# An antibody Fv against a Rosistilla HEAT repeat protein

Target, a HEAT repeat domain-containing protein from Rosistilla (possibly a single domain of it): MPELEEVIDQLWLHNTFAEDPWTVDRAFAAIRDDGEIAIDGLIWALGHKDVGLKLLALRLLREFGEEAKRALQAVEKCLLDGNRLVRIAAGETVRLMQKFADQV

Starting Fv: VH: EVQLVESGGGLVQPGGSLRLSCVASGLTDGPFYMSWVRQAPGKGLEWVSAIFHLSGVPYYSDSVKGRFTISRDSSMNTLYLQMDSLRVEDTAVYFCARFDFIYDDDDDDLYFAFEYWGQGTLVTVSS VL: QSVVTQPPSVSAAPGQKVTISCSGGSFDLGNDSLSWYQQLPGTAPKLLIYDGNFRASGIPDRFSGSKSGTSATLDITGLQTGDEADYYCGTVEFEEARFVFGGGTKLTVL

Structure prediction before any mutation:
């Protein structure tokens, strides 16, 4: 899908090892209007071997709020990722997702 | 103050079925798996199955894959283990246990452990 | 037989120290999932040590752990008769979503 390929390209463009708020804000702005295709791209990224890409995707899922719930299974797999930083980031993302589920 | 109470153990013939239950109370926030860990008489601990409390995605050891089914009710307070095609080597005490993914924001520490255990329920598979 | 190995038994007198080893073969026991459990006779296991060297709540400081690469140890100092139990190490095979216990070590206090 051309829209999915563009989301993936944006994820690679913003793939740095720095989790600075400006990088996350720009990446989010680039994909937030793509709706479910943005979530599909983030799920794809969570299945990739690249650590930086997984960290970016986990961070971006925190910005999507309740829309990110569809990615929960993919985030859960990252709790068991081979890389410790990915596991920590996945834990933070799950905790935030649980908070959204608890809101009335 | 998490408490886990198992039930449903008993005597069954090879090829038979049993359903174990684990009632949980005092659940806390955070990522965790609910799990079954078994211990054959005179033997060590063996992980059997786990289920993630939020997504409900199950995991199985190779020894039980295809024969056992782990599940939770919609309230997430009760864990089940449906055991089909039982074998003599499935004879064990079955513990309900919770595997926690806890991290400390202050230290950025993350730990993974079976922090909470039930008392166990005995399953005996014998002809 | 478990792929994570422990000596089947150890013993020492009250007041002494024992070391219980845990060897992982191809597992990286130096990761953040290494844990130790005490199982007193006739009871459920209890968490002692997590992340290789942190004590669970209520565990006295005479229990300590260490880890390096594919091996880990549990040290118990000032042995008491109440420490007589089975001890298990546990870890996760990440990526495979497998939870693994060592074969267990029976501690006898004589």

The target site is mostly helical, with a loop at Asp81 and Gly82. The antibody's heavy chain (HC) meets a mixed surface including Leu72, Glu76, Leu79, Arg95 and Gln98, while its light chain (LC) meets Leu80, the loop, Arg84 and Arg87. Residues are numbered sequentially along each chain, and those without an HC or LC label belong to the target.

Every structure and binding outcome here is computed rather than measured. Each step makes one substitution in the template, the best design up to that point.

## The heavy-chain loops

Is HC Y103W a gain-of-affinity substitution?

Result: Yes, predicted affinity improves. In CDR-H3, HC Tyr103 lies against Arg95, whereas tryptophan also reaches Gly91 and Glu92. Glycine leaves the helix surface exposed, which the broader ring probably exploits. Elsewhere, Glu76 gains contact with HC Tyr59 and loses its hydrogen bond to HC Ser55. This variant becomes the template.

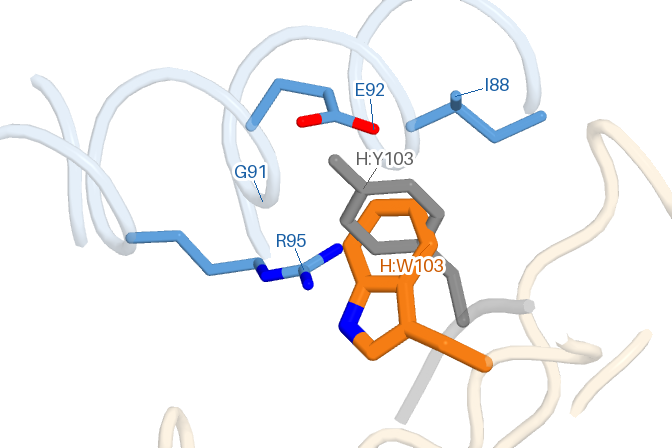
HC Y103W beside Gly91, Glu92 and Arg95, with the old side chain gray, the new one orange and target residues blue. Only one of the repeated predictions is pictured each time, with dashes for its possible hydrogen bonds; the text goes by what most predictions agree on, which may be fewer bonds.

Is binding lost with HC F52A?

Result: No, it is predicted to be preserved. HC Phe52 in CDR-H2 touches Glu76 and Leu79, and alanine keeps only Glu76. That glutamate trades hydrogen bonds with HC Tyr33 and HC Tyr59 for one with the HC Leu54 backbone, which may offset the missing ring. The template stays.

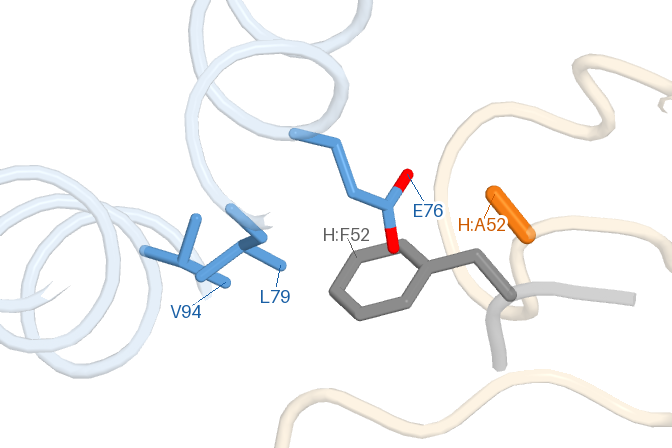
HC F52A near Glu76, Leu79 and Val94.

## CDR-L1 and CDR-H1

Does the LC G30E variant retain, exceed or fall short of the template's binding?

Result: It retains it in the model. Neither glycine nor glutamate at this CDR-L1 position makes lasting contact with the target, so the added charge has no evident partner. The substitution is not kept.

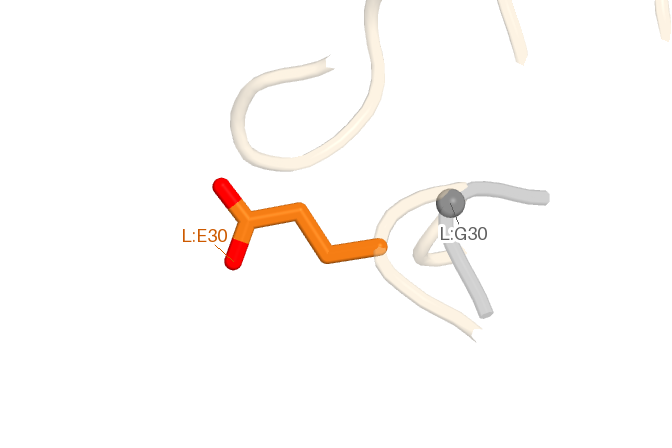
LC G30E, with no target residue close enough to draw.

Is the HC G30Y variant a stronger or weaker binder than the template?

Result: Neither, the two are predicted to be about on par. HC Gly30 in CDR-H1 only grazes Gln98, while tyrosine rests on Arg95. Aromatic rings often pair well with arginine, but this contact brings no clear benefit, and glycine stays.

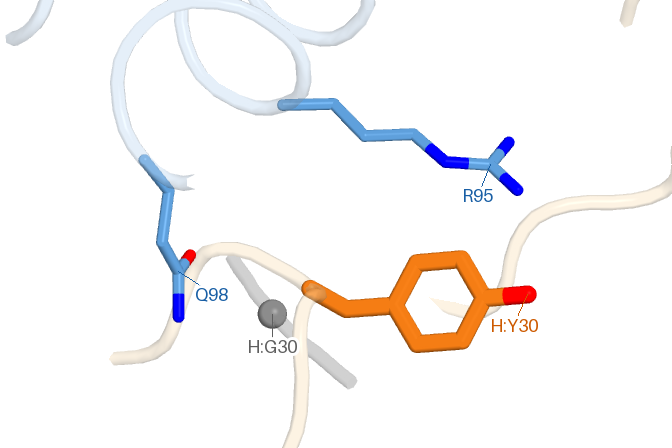
HC G30Y near Arg95 and Gln98.

Would the HC Y33G variant be preferred over the template for engaging the target?

Result: No, neither is expected to bind better. HC Tyr33 hydrogen-bonds to Glu76 and lies against it and Leu80, whereas glycine makes no stable contact. Neighbours may compensate, since HC Pro31 now reaches Leu79 and Gly91, and HC Phe52 reaches Leu80. The template keeps tyrosine.

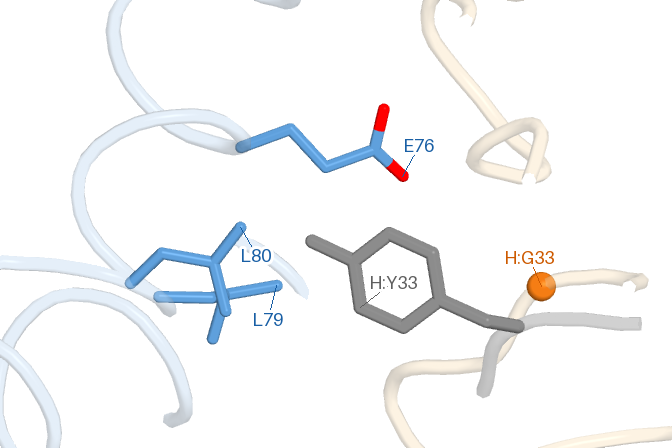
HC Y33G near Glu76, Leu79 and Leu80.

## The surface around Glu76 and Val94

Is HC L54W a gain-of-affinity substitution?

Result: No, it reduces predicted affinity. HC Leu54 in CDR-H2 sits against Leu72 and Gln98, and so does tryptophan. Meanwhile, Glu76 loses hydrogen bonds to HC Tyr33 and HC Tyr59 and gains one to HC Ser55. The bulky ring may fit this spot less well, so leucine remains.

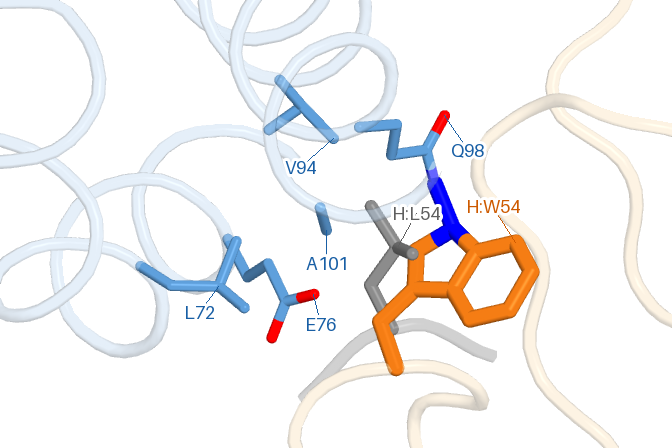
HC L54W among Leu72, Glu76, Val94 and Gln98.

Is binding lost with HC P31Y?

Result: No, modelled binding is preserved. HC Pro31 in CDR-H1 touches Val94. Tyrosine keeps that contact, extends to Leu79 and Glu76, and hydrogen-bonds to the glutamate. However, HC Tyr33 leaves Glu76 and HC Phe52 leaves Leu79, so the new ring seems mainly to take over its neighbours' work. It is not adopted.

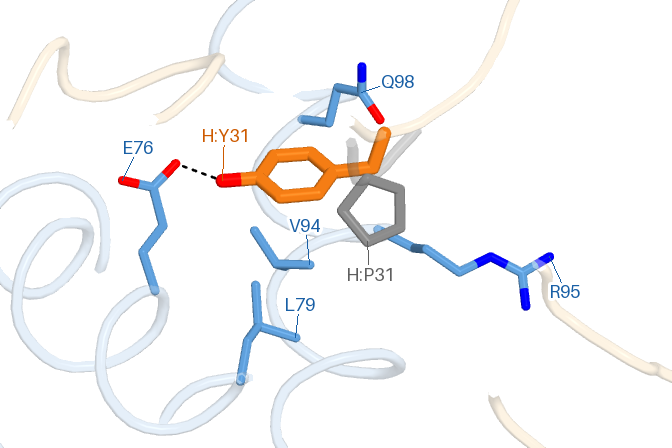
HC P31Y near Glu76, Leu79 and Val94.

Does the HC L54F variant retain, exceed or fall short of the template's binding?

Result: It falls short in the prediction. Phenylalanine meets Leu72 and Gln98 just as leucine does, but HC Ser55 slips off Leu72 and replaces HC Tyr33 in bonding to Glu76. Together with tryptophan, this suggests that a flat ring substitutes poorly for leucine's branched shape. The template is unchanged.

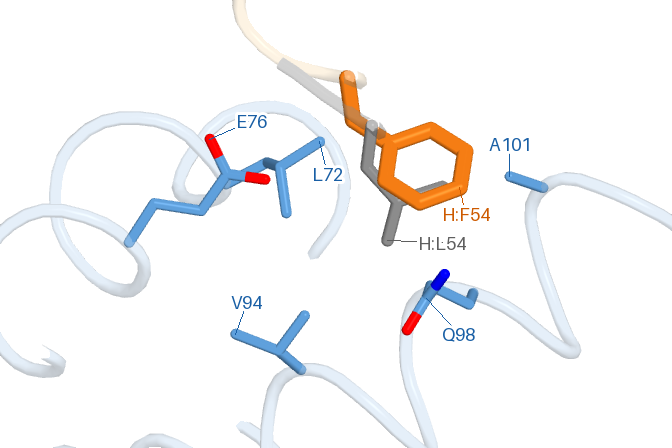
HC L54F among Leu72, Glu76, Val94 and Gln98.

## The target loop at Asp81

Is the LC E95D variant a stronger or weaker binder than the template?

Result: Neither, its computed binding is about level. LC Glu95 in CDR-L3 hydrogen-bonds to the backbones of Leu80 and Gly82. The shorter aspartate keeps these bonds but no longer nestles against Gly82. Both place a negative charge near Asp81, so any repulsion probably persists. Glutamate stays.

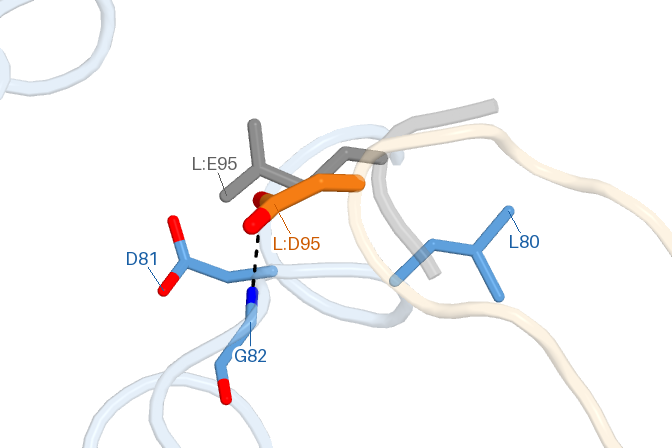
LC E95D beside Leu80, Asp81 and Gly82.

## CDR-H2 and CDR-H1 around Gln98

Would the HC L54S variant be preferred over the template for engaging the target?

Result: No, the template is predicted to bind better and is kept. Where HC Leu54 sits firmly on Leu72 and Gln98, serine merely brushes them and Glu76. A small polar side chain probably leaves this partly nonpolar patch underfilled.

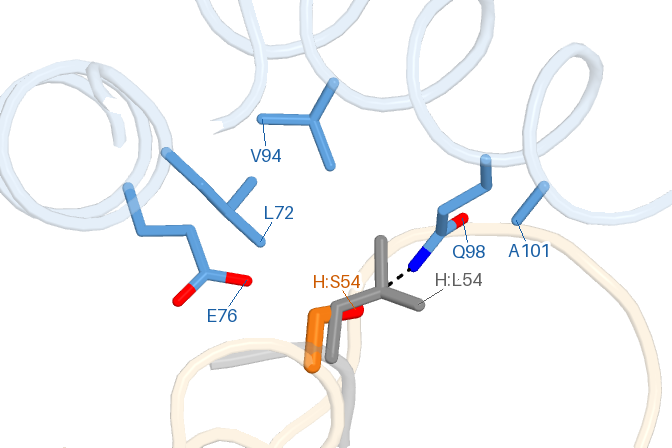
HC L54S among Leu72, Glu76, Val94 and Gln98.

Is HC P31D a gain-of-affinity substitution?

Result: No, predicted affinity falls. Aspartate touches Val94 as proline does, but HC Leu54 loses contact with Leu72. Since tyrosine is tolerated here, the likelier problem is a charge against a nonpolar surface rather than the loss of proline's rigidity. Proline stays.

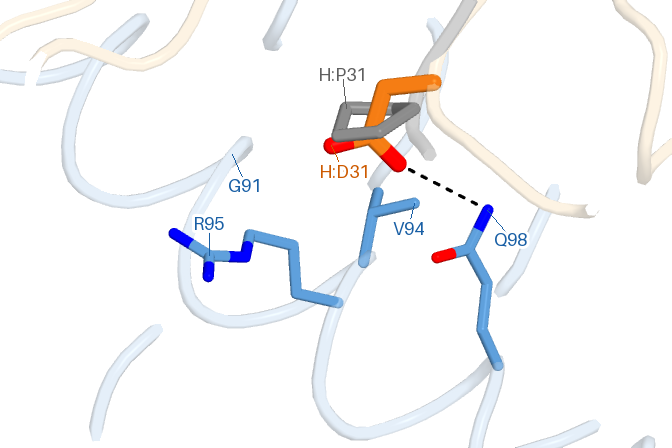
HC P31D near Gly91, Val94, Arg95 and Gln98.

Is binding lost with HC D29E?

Result: No, it is expected to hold. HC Asp29 in CDR-H1 only skims Gln98, and the longer glutamate does the same with the same charge. The template is unchanged.

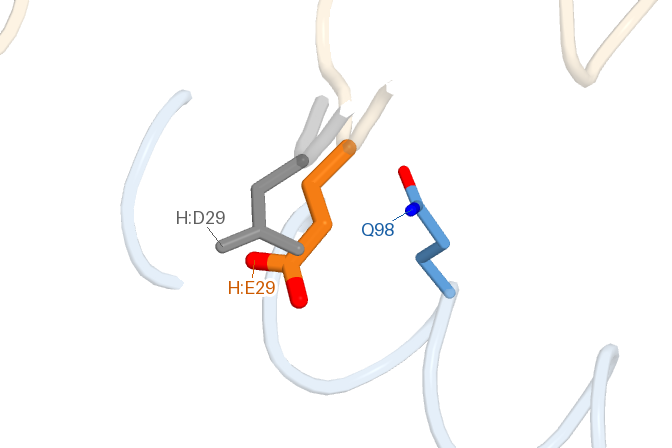
HC D29E near Gln98.

## CDR-H2 and CDR-H3 on the helices

Does the HC F52L variant retain, exceed or fall short of the template's binding?

Result: It exceeds it in the model. HC Phe52 contacts Glu76 and Leu79, while leucine contacts Glu76 and Lys77, and HC Pro31 takes over Leu79. Glu76 leaves HC Tyr33 and hydrogen-bonds to the backbones of HC His53 and HC Leu54. Alanine allows part of this rearrangement without a gain, so leucine may succeed by making room while still supplying nonpolar contact. This variant becomes the template.

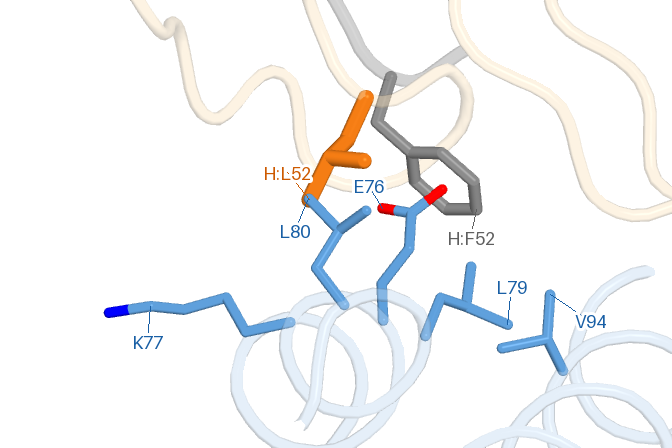
HC F52L near Glu76, Lys77, Leu79 and Leu80.

Is the HC W103Y variant a stronger or weaker binder than the template?

Result: Neither, they are about even in the prediction. Restoring tyrosine keeps Arg95 but gives up Gly91 and Glu92. Tryptophan's earlier advantage is thus not evident alongside HC Leu52, and the contacts do not explain why. The template keeps tryptophan.

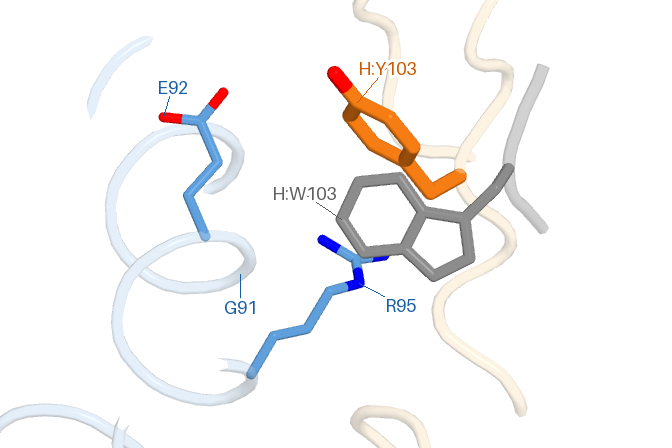
HC W103Y beside Gly91, Glu92 and Arg95.

Would the HC L54T variant be preferred over the template for engaging the target?

Result: No, the template is predicted to bind far better. HC Leu54 now lies against Leu72, Glu76 and Gln98, with its backbone bonded to Glu76. Threonine still touches Gln98 and hydrogen-bonds to Glu76, but loses Leu72. The HC His53 backbone bond also disappears, as do the contacts of HC Leu52 with Lys77 and HC Ser55 with Gln73. Leucine appears to seat the whole loop, and it is retained.

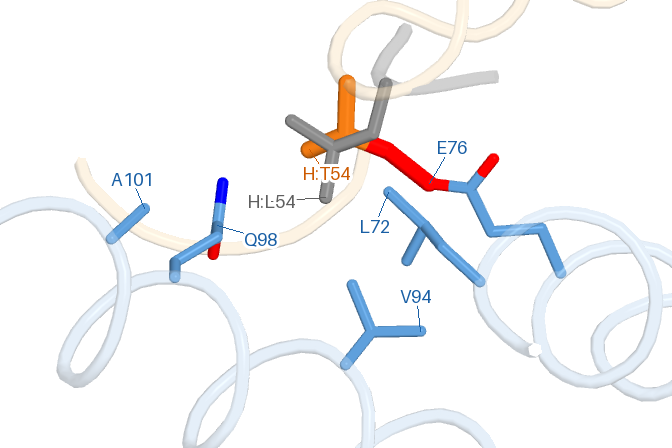
HC L54T among Leu72, Glu76, Val94 and Gln98.

## What this target wants from a binder

The best design carries HC Y103W and HC F52L. It is predicted to bind far better than the starting Fv, with a confidently modelled interface.

Final Fv: VH: EVQLVESGGGLVQPGGSLRLSCVASGLTDGPFYMSWVRQAPGKGLEWVSAILHLSGVPYYSDSVKGRFTISRDSSMNTLYLQMDSLRVEDTAVYFCARFDFIWDDDDDDLYFAFEYWGQGTLVTVSS VL: QSVVTQPPSVSAAPGQKVTISCSGGSFDLGNDSLSWYQQLPGTAPKLLIYDGNFRASGIPDRFSGSKSGTSATLDITGLQTGDEADYYCGTVEFEEARFVFGGGTKLTVL

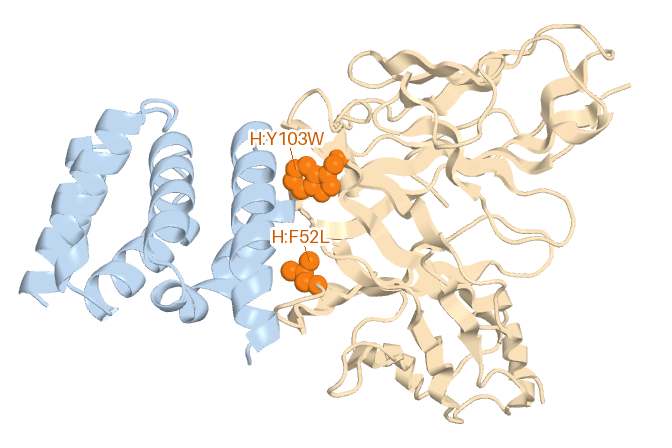
The final complex, with the target pale blue, the binder pale orange and the side chains that differ from the start as orange spheres.

The predictions favor medium-sized aliphatic side chains in CDR-H2: HC Leu54 against Leu72 and Gln98, and HC Leu52 against Glu76 and Lys77. In this arrangement, Glu76 accepts hydrogen bonds from the loop's backbone and from HC Ser55. They also favor an aromatic residue at HC 103 over Arg95, with tryptophan ahead of tyrosine only while HC 52 is phenylalanine.

Other modelled contacts remain untested by substitution. HC Phe101 covers Leu79, HC Leu110 covers Ile88, HC Phe112 meets Arg87, and LC Phe94 meets Leu80 and Arg87. HC Asp109 and LC Asp32 form salt bridges with Arg84 and Arg87, respectively.

The predictions disfavor aromatic or small polar residues at HC 54, and aspartate at HC 31 beside Val94. The substitutions tried at HC 29, 30 and 33 and at LC 30 and 95 make little computed difference, so an extra contact alone is no reason to expect tighter binding.